Client: The target is a FeoA-like domain-containing protein associated with ferrous iron transport. Where is the binding site?

Target sequence: MLSRSSDAVPLPLTDPSRPVVCVKVVAGHRLRQRLADLGIVPGTELNVVRPHAPGGPLVVEVRGSRLALGQGMAHGILVVPADTDGS

Starting minibinder: HKNYRVIIIAEEGAEDNIKPDNALYVVYDKDGKPPIPPDGDPNTYVYDYDDLPPEHKKHAKPLIQ

In silico complex, binder last:
């Protein structure tokens, strides 16, 4: 019933109270490489620390570091909710 | 108090006209280890926080405490 890639939504459209898992990064090759260096790759859990405010960034935590994402940048990061059923 | 550097990451070819909406910001202590190498990658730019243009400073500011 569930398809992980077809259920993915842009990061800014998710519920900021719940962690998410990256499933795809829509960016040029070199930008994807830099995002991967920060840990933004398929499979990585992201926590939204500060939801998007008008004119401001979306703040997320990845691997213990905080990143500020412009809204357009964040829309290229496709995620699904992180479940508690990792069993 | 303010001893920070900021790494700005954006798509290739946008550096002279980077809009904050299309950028990613990482902040680290000048005396600490950066979370990614700040090497001269065309997608990666490093500034002292105090030297940032105002539009970029606004986006980096939530990362500092």
């Amino acid at each position: 019933m569930l398809s992980r890639s077809s259920d993915a939504v842009p990061l800014p459209l998710t519920d900021p109270s719940r962690p998410v898992v990256c499933v795809k990064v829509v960016a040029g090759h070199r930008l994807r490489q830099r995002l991967a260096d920060l840990g933004i790759v398929p499979g990585t859990e992201l926590n939204v620390v500060r939801p998007h405010a008008p004119g401001g960034p979306l703040v997320v935590e990845v691997r213990g570091s905080r990143l500020a994402l412009g809204q357009g940048m964040a829309h290229g990061i496709l995620v699904v909710p992180a479940d508690t059923d990792g069993s | 108090h303010k001893n920070y550097r900021v790494i700005i990451i954006a798509e290739e070819g946008a550096e002279d006209n980077i809009k904050p909406d299309n950028a990613l910001y990482v902040v680290y202590d000048k005396d600490g280890k950066p979370p990614i190498p700040p090497d001269g990658d065309p997608n990666t730019y490093v500034y002292d926080y105090d030297d940032l243009p105002p539009e970029h400073k606004k986006h980096a500011k939530p990362l500092i405490q």

Consultant: The site spans an exposed target strand around A68, a hydrophobic patch including L38, L69 and M73, and a helix bearing R30 and R34. All structures and outcomes here are computational predictions, untested by experiment.

Client: I'll mark target residues as such; the rest are the binder's. The first mutant combines E11Y and D21E. E11 contacts target G28 and L31, while D21 hydrogen-bonds to target Q71, G72 and M73.

Consultant: Predicted binding is essentially unchanged. The bonds to target G28 and Q71 disappear, suggesting that they matter little. Neither replacement is kept.

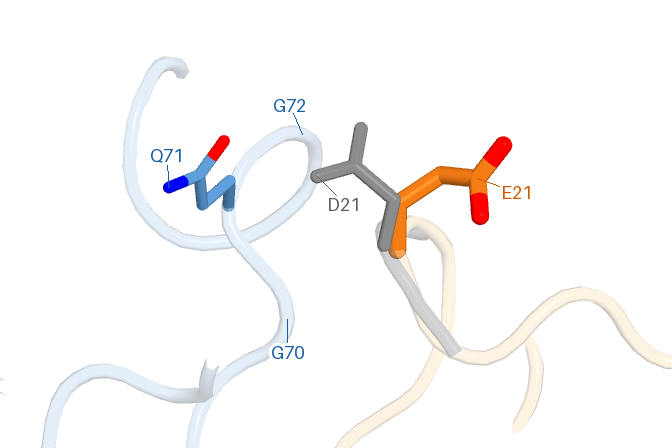
D21E beside target G70, Q71 and G72, with the old side chain gray, the new orange and target residues blue. Each close-up shows one of several predicted models, with close polar atoms joined by dashes; a bond that most other predictions lack is treated as absent in the text.

Client: What about N22L with H59S? N22 grazes target G72 and M73; H59 rests against target G56 and P57.

Consultant: The pair is predicted to be neutral and is set aside. L22 settles against target G72 while S59 loses packing, so the effects may cancel.

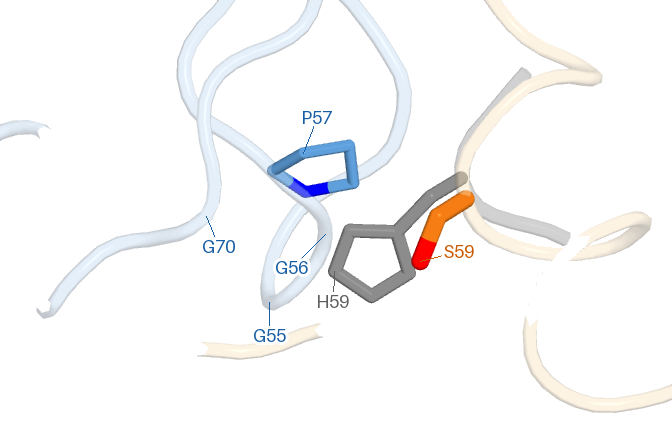
H59S near target G56 and P57.

Client: And A10F with L63Y? A10 brushes target L31 and M73; helical L63 lies against target V59 and R66 through A68.

Consultant: This mutant is predicted to bind far worse. Y63 adds hydrogen bonds to the target backbone, and F10 makes little contact. Either ring may be too bulky, though the contacts don't establish that.

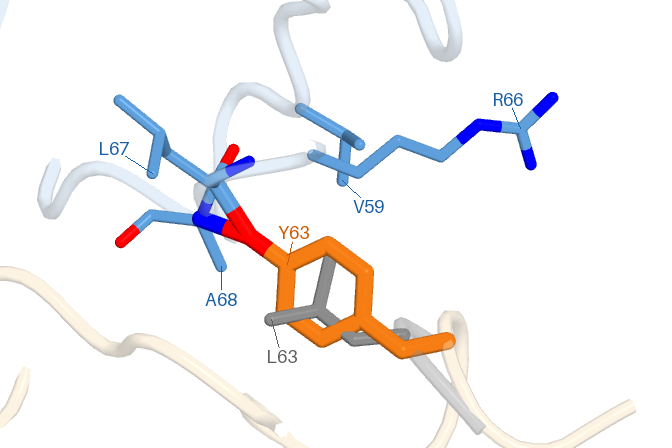
L63Y against target V59, R66, L67 and A68.

Client: Next come two loop replacements, E12D and D41Y. E12 leans on target R30, and D41 forms a salt bridge with it.

Consultant: Predicted binding is improved, and this becomes the working design. D12 hydrogen-bonds to the backbone of target H29, R30 and L31, while Y41 trades the salt bridge for packing against target R34. Short aspartate probably caps the exposed amides at the helix's start, but either replacement could be responsible.

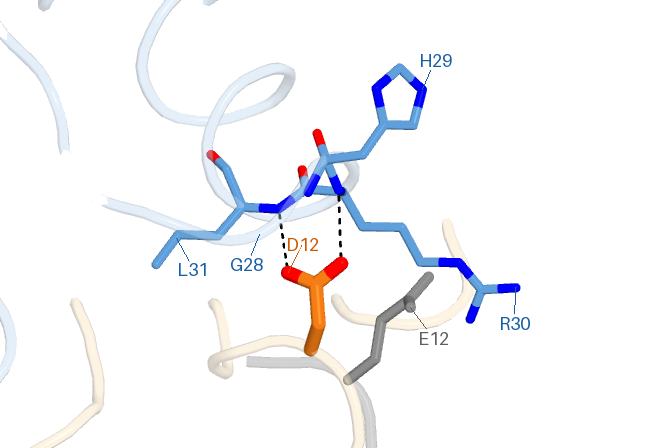
E12D beside target G28 through L31.

Client: From there, what do E11A and Y25F do? E11 now only skims target L31 and M73. Strand residue Y25 pairs with target A68's backbone and also packs against that residue.

Consultant: They are predicted to be strongly deleterious. A11 has no steady contact, and F25 keeps the backbone bond without the packing. Tyrosine's hydroxyl may help position the ring.

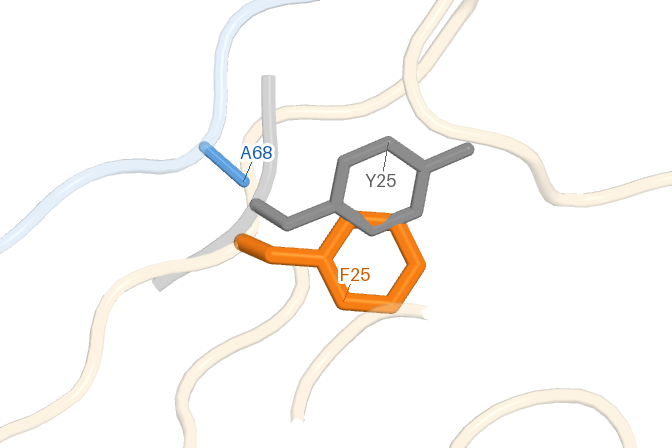
Y25F beside target A68.

Client: Suppose Y25F, at target A68, comes with D39G, in a loop position lacking steady target contact?

Consultant: Predicted binding is greatly reduced. F25 again loses its packing, and D12 loses part of its helix cap. The shared replacement is suspect, although glycine could also loosen the loop.

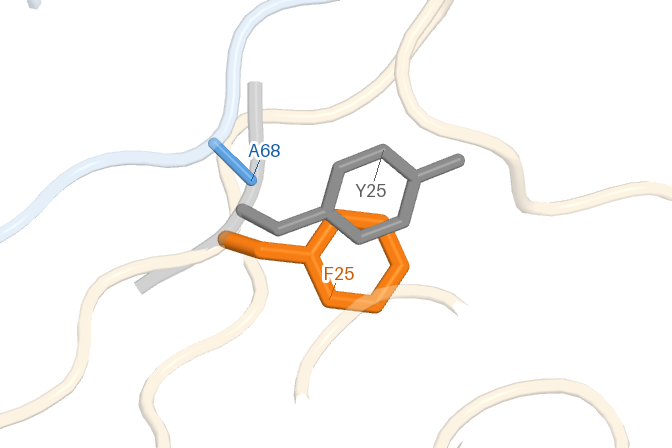
Y25F next to target A68.

Client: How about E11A with V26I? E11 is peripheral, while strand residue V26 touches target L38 and L67.

Consultant: They come out about level by the score, so the working design stands. I26 keeps both contacts, suggesting room for another methyl group. Tolerance of E11A here points further toward Y25F as the earlier problem.

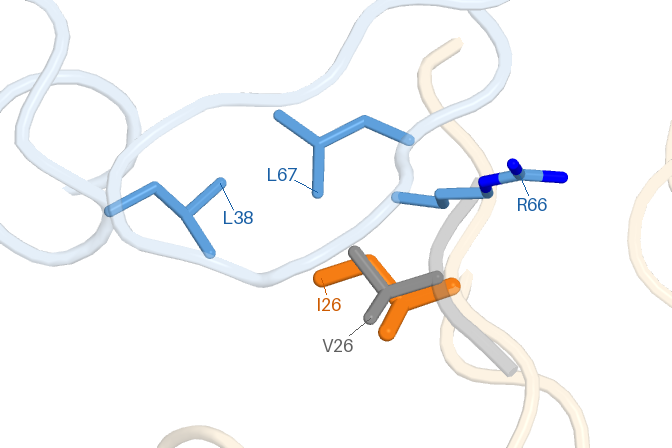
V26I near target L38, R66 and L67.

Client: What of K2S and Y45F? Neither the loop lysine nor the strand tyrosine steadily touches the target.

Consultant: The pair is predicted to be beneficial, and both join the working design. Neither new residue makes steady contact either, so the contacts don't explain it. An effect on the binder's own fold is possible.

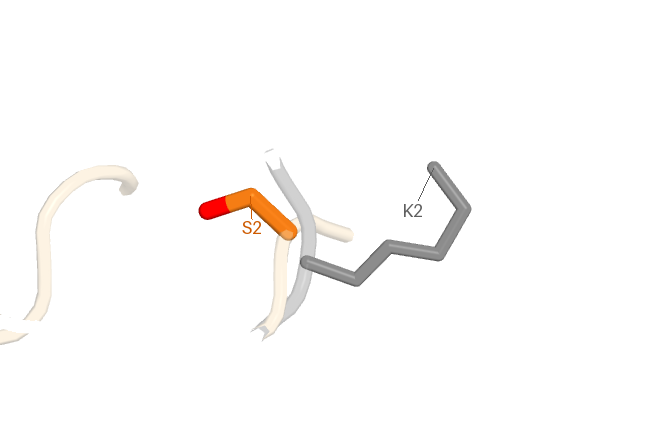
K2S, with no target residue close enough to draw.

Client: Then Y41Q and H59I? Y41 lies against target R34, and H59 against target G56 and P57.

Consultant: This mutant is less likely to bind, by the model. Q41 still reaches target R34, but I59 retains only target P57. Flat rings may fit these surfaces better.

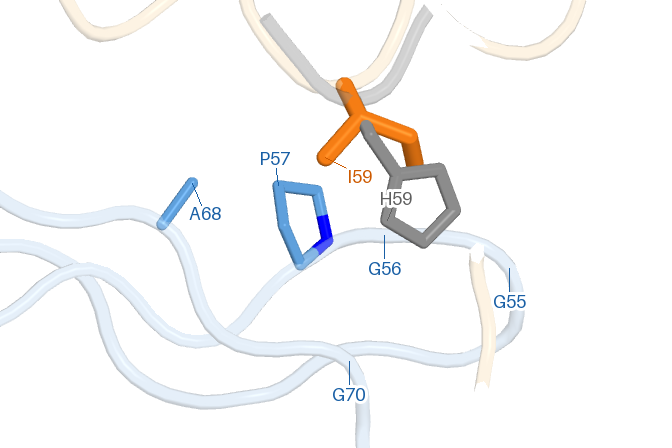
H59I near target G56 and P57.

Client: Consider A23Y with I64N. A23 pairs with target G70 through the backbone; I64 has no steady target contact.

Consultant: The result is far inferior by the score. Y23 keeps the pairing, but D21 loses bonds to target Q71 and G72. The large ring may disturb the neighboring loop, or asparagine may weaken the binder's own packing.

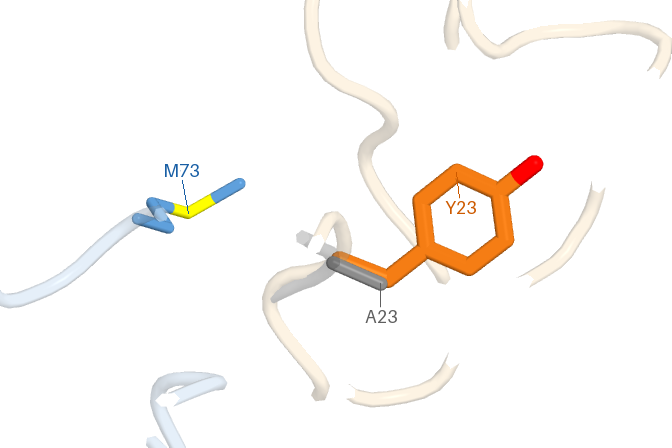
A23Y near target M73.

Client: What happens with E15S and L24I? E15 currently forms a salt bridge with target R30, and strand residue L24 nestles among target L38, L69 and M73.

Consultant: Predicted binding is reduced. The salt bridge goes, D12's cap partly opens, and I24 exchanges target L38 for L35. Lost charge or altered branching could each contribute.

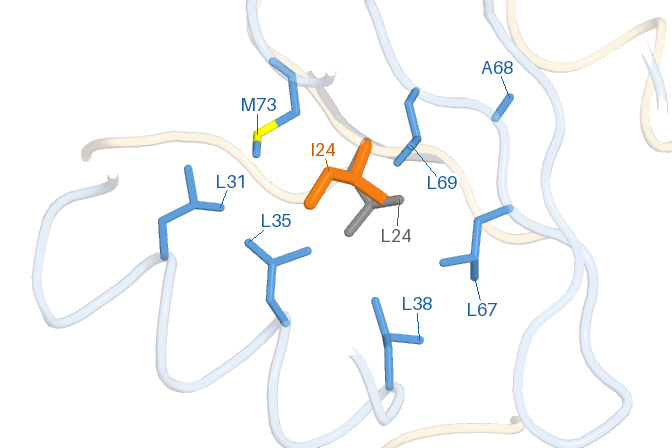
L24I among target L35, L38, L69 and M73.

Client: And A10Y with D12R? A10 lightly touches target L31 and M73, while D12 bonds to the backbone of target H29 through L31.

Consultant: Together they are predicted to be deleterious. Y10 gains no packing, and R12 has no steady contact. A long, positive side chain probably suits the helix's partially positive start poorly.

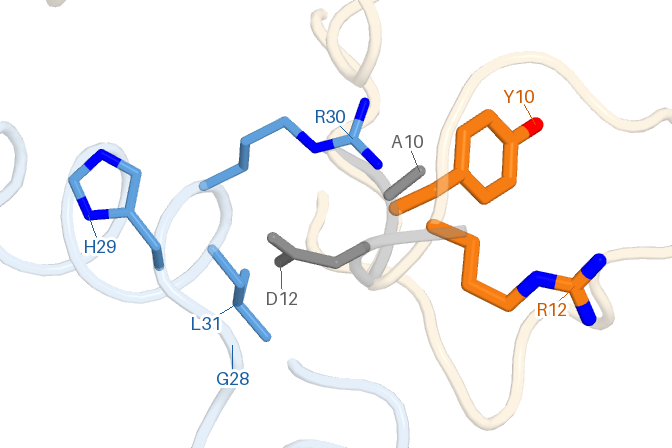
D12R and A10Y with target G28 through L31.

Client: Next are L24V and Y25F, where leucine contacts target L38, L69 and M73, and tyrosine contacts target A68.

Consultant: The mutant is predicted to bind worse. V24 loses target L38, and F25 again keeps only its backbone bond. Valine seems too short to span the patch.

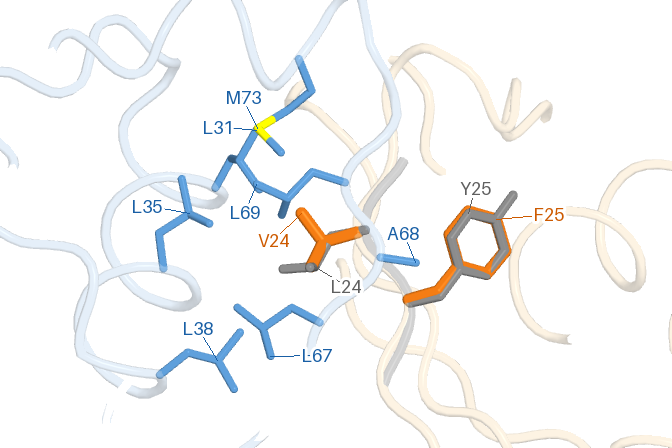
L24V and Y25F facing target L38, A68, L69 and M73.

Client: In the binder's helix, what about P62W and L63E? P62 touches target R50, and L63 lies along target R66 through A68.

Consultant: They are inferior by the score. W62 additionally reaches target A53 and P57, and E63 hydrogen-bonds to the target strand. Partly burying a charge, or losing proline's rigidity, may outweigh those gains.

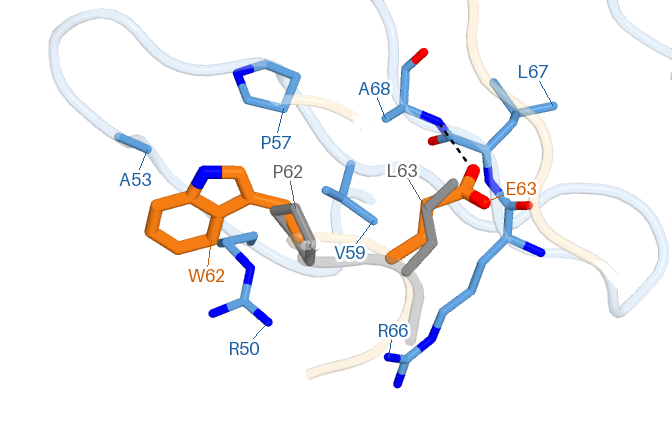
L63E and P62W near target R50, A53, P57 and R66 through A68.

Client: How do A10I and T44Q fare? A10 skims target L31 and M73; strand residue T44 hydrogen-bonds to target R34.

Consultant: Binding is less likely, by the model. I10 adds no packing, Q44 loses the bond, and neighboring N43 loses hold of target R30. Threonine's short reach may be what places that bond.

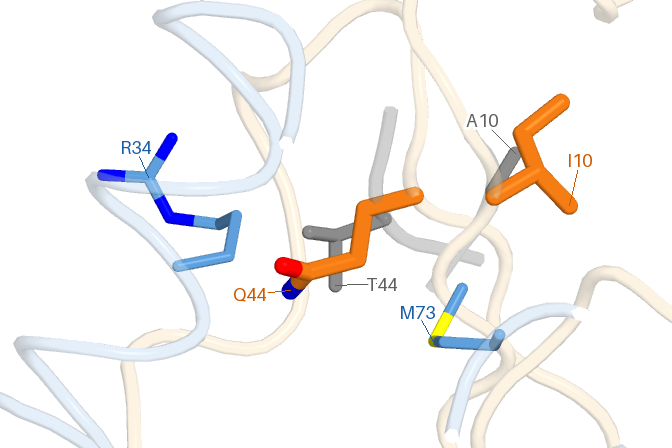
A10I and T44Q with target R34 and M73.

Client: Take H59N with L63F. H59 meets target G56 and P57, and L63 meets the target strand.

Consultant: Predicted binding is sharply reduced. N59 loses target G56, while F63 adds target V59. Since a mutant with serine at binder position 59 is neutral, poor aromatic fit at 63 seems the likelier cause.

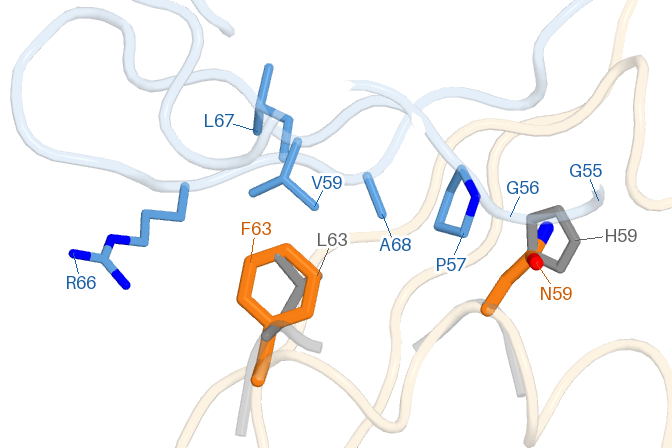
L63F and H59N near target G56, P57, V59 and R66 through A68.

Client: What about L24F and Y41M? L24 occupies the hydrophobic patch, and Y41 rests on target R34.

Consultant: This pair is predicted to bind much worse. M41 retains target R34, and F24 additionally reaches target L31, R34 and L35. However, E15's salt bridge and backbone bonds from D21 and P37 are lost, so the ring may wedge the partners apart.

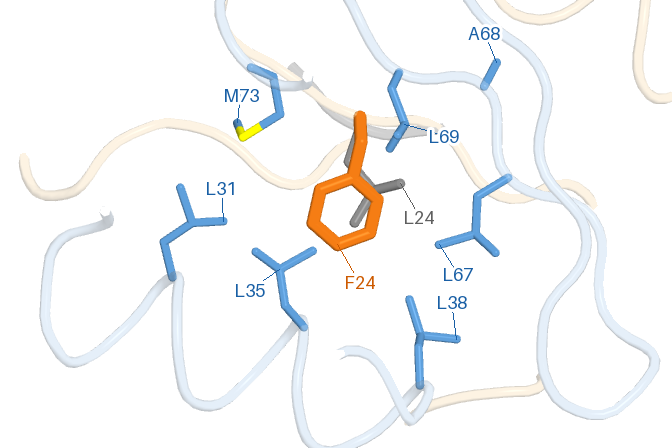
L24F among target L31, L35, L38, L69 and M73.

Client: And Y25F with Y41D, replacing the tyrosines against target A68 and R34?

Consultant: These are predicted to be highly deleterious. F25 loses its packing, and D41 hardly reaches target R30 or R34 despite its complementary charge. D12 and D21 also lose hydrogen bonds, suggesting a wider shift.

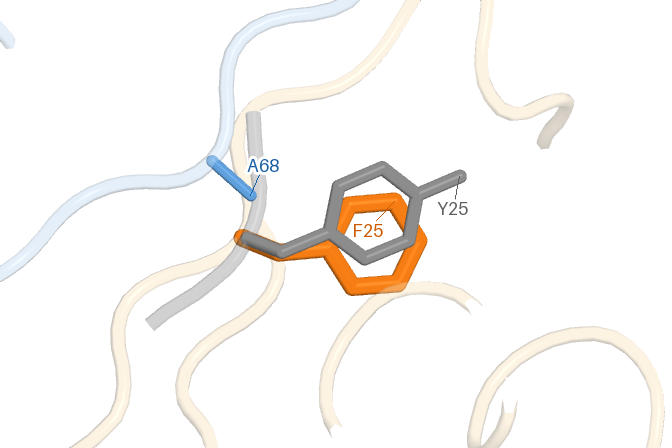
Y25F alongside target A68.

Client: Which design comes out best overall?

Consultant: The working design carrying K2S, E12D, D41Y and Y45F. It is predicted to bind far better than the start, with a confidently modelled interface.

Final sequence: HSNYRVIIIAEDGAEDNIKPDNALYVVYDKDGKPPIPPDGYPNTFVYDYDDLPPEHKKHAKPLIQ

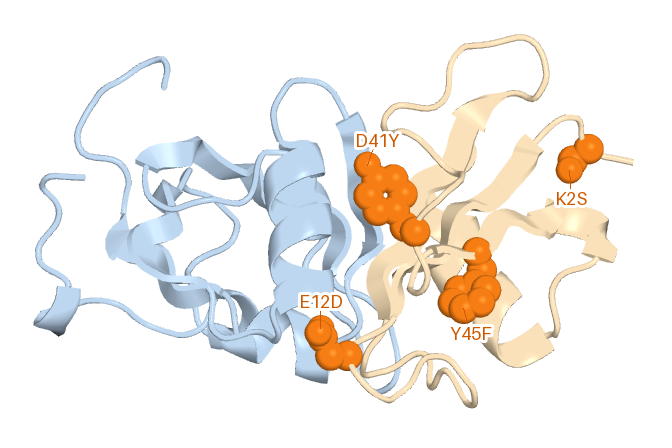
The final complex, with the target pale blue, the binder pale orange and side chains differing from the start as orange spheres.

Client: So what does this target want from a binder?

Consultant: The predictions favor a strand pairing with target G70 and A68 through binder positions 23 and 25, with alanine at 23, leucine at 24, tyrosine at 25 and valine or isoleucine at 26. Leucine at 63 covers the same target strand. At the target helix, they favor aspartate at 12 as a cap, E15 beside target R30, and Y41 and T44 engaging target R34.

They argue against phenylalanine at 25, aromatic rings at 23, 24 or 63, arginine at 12 and glutamate at 63, and show no gain from enlarging A10. Because the replacements come in pairs, these individual preferences remain inferences. Extra contacts often accompany poorer predicted binding, so side chains that fit while preserving the backbone hydrogen bonds look the better choice.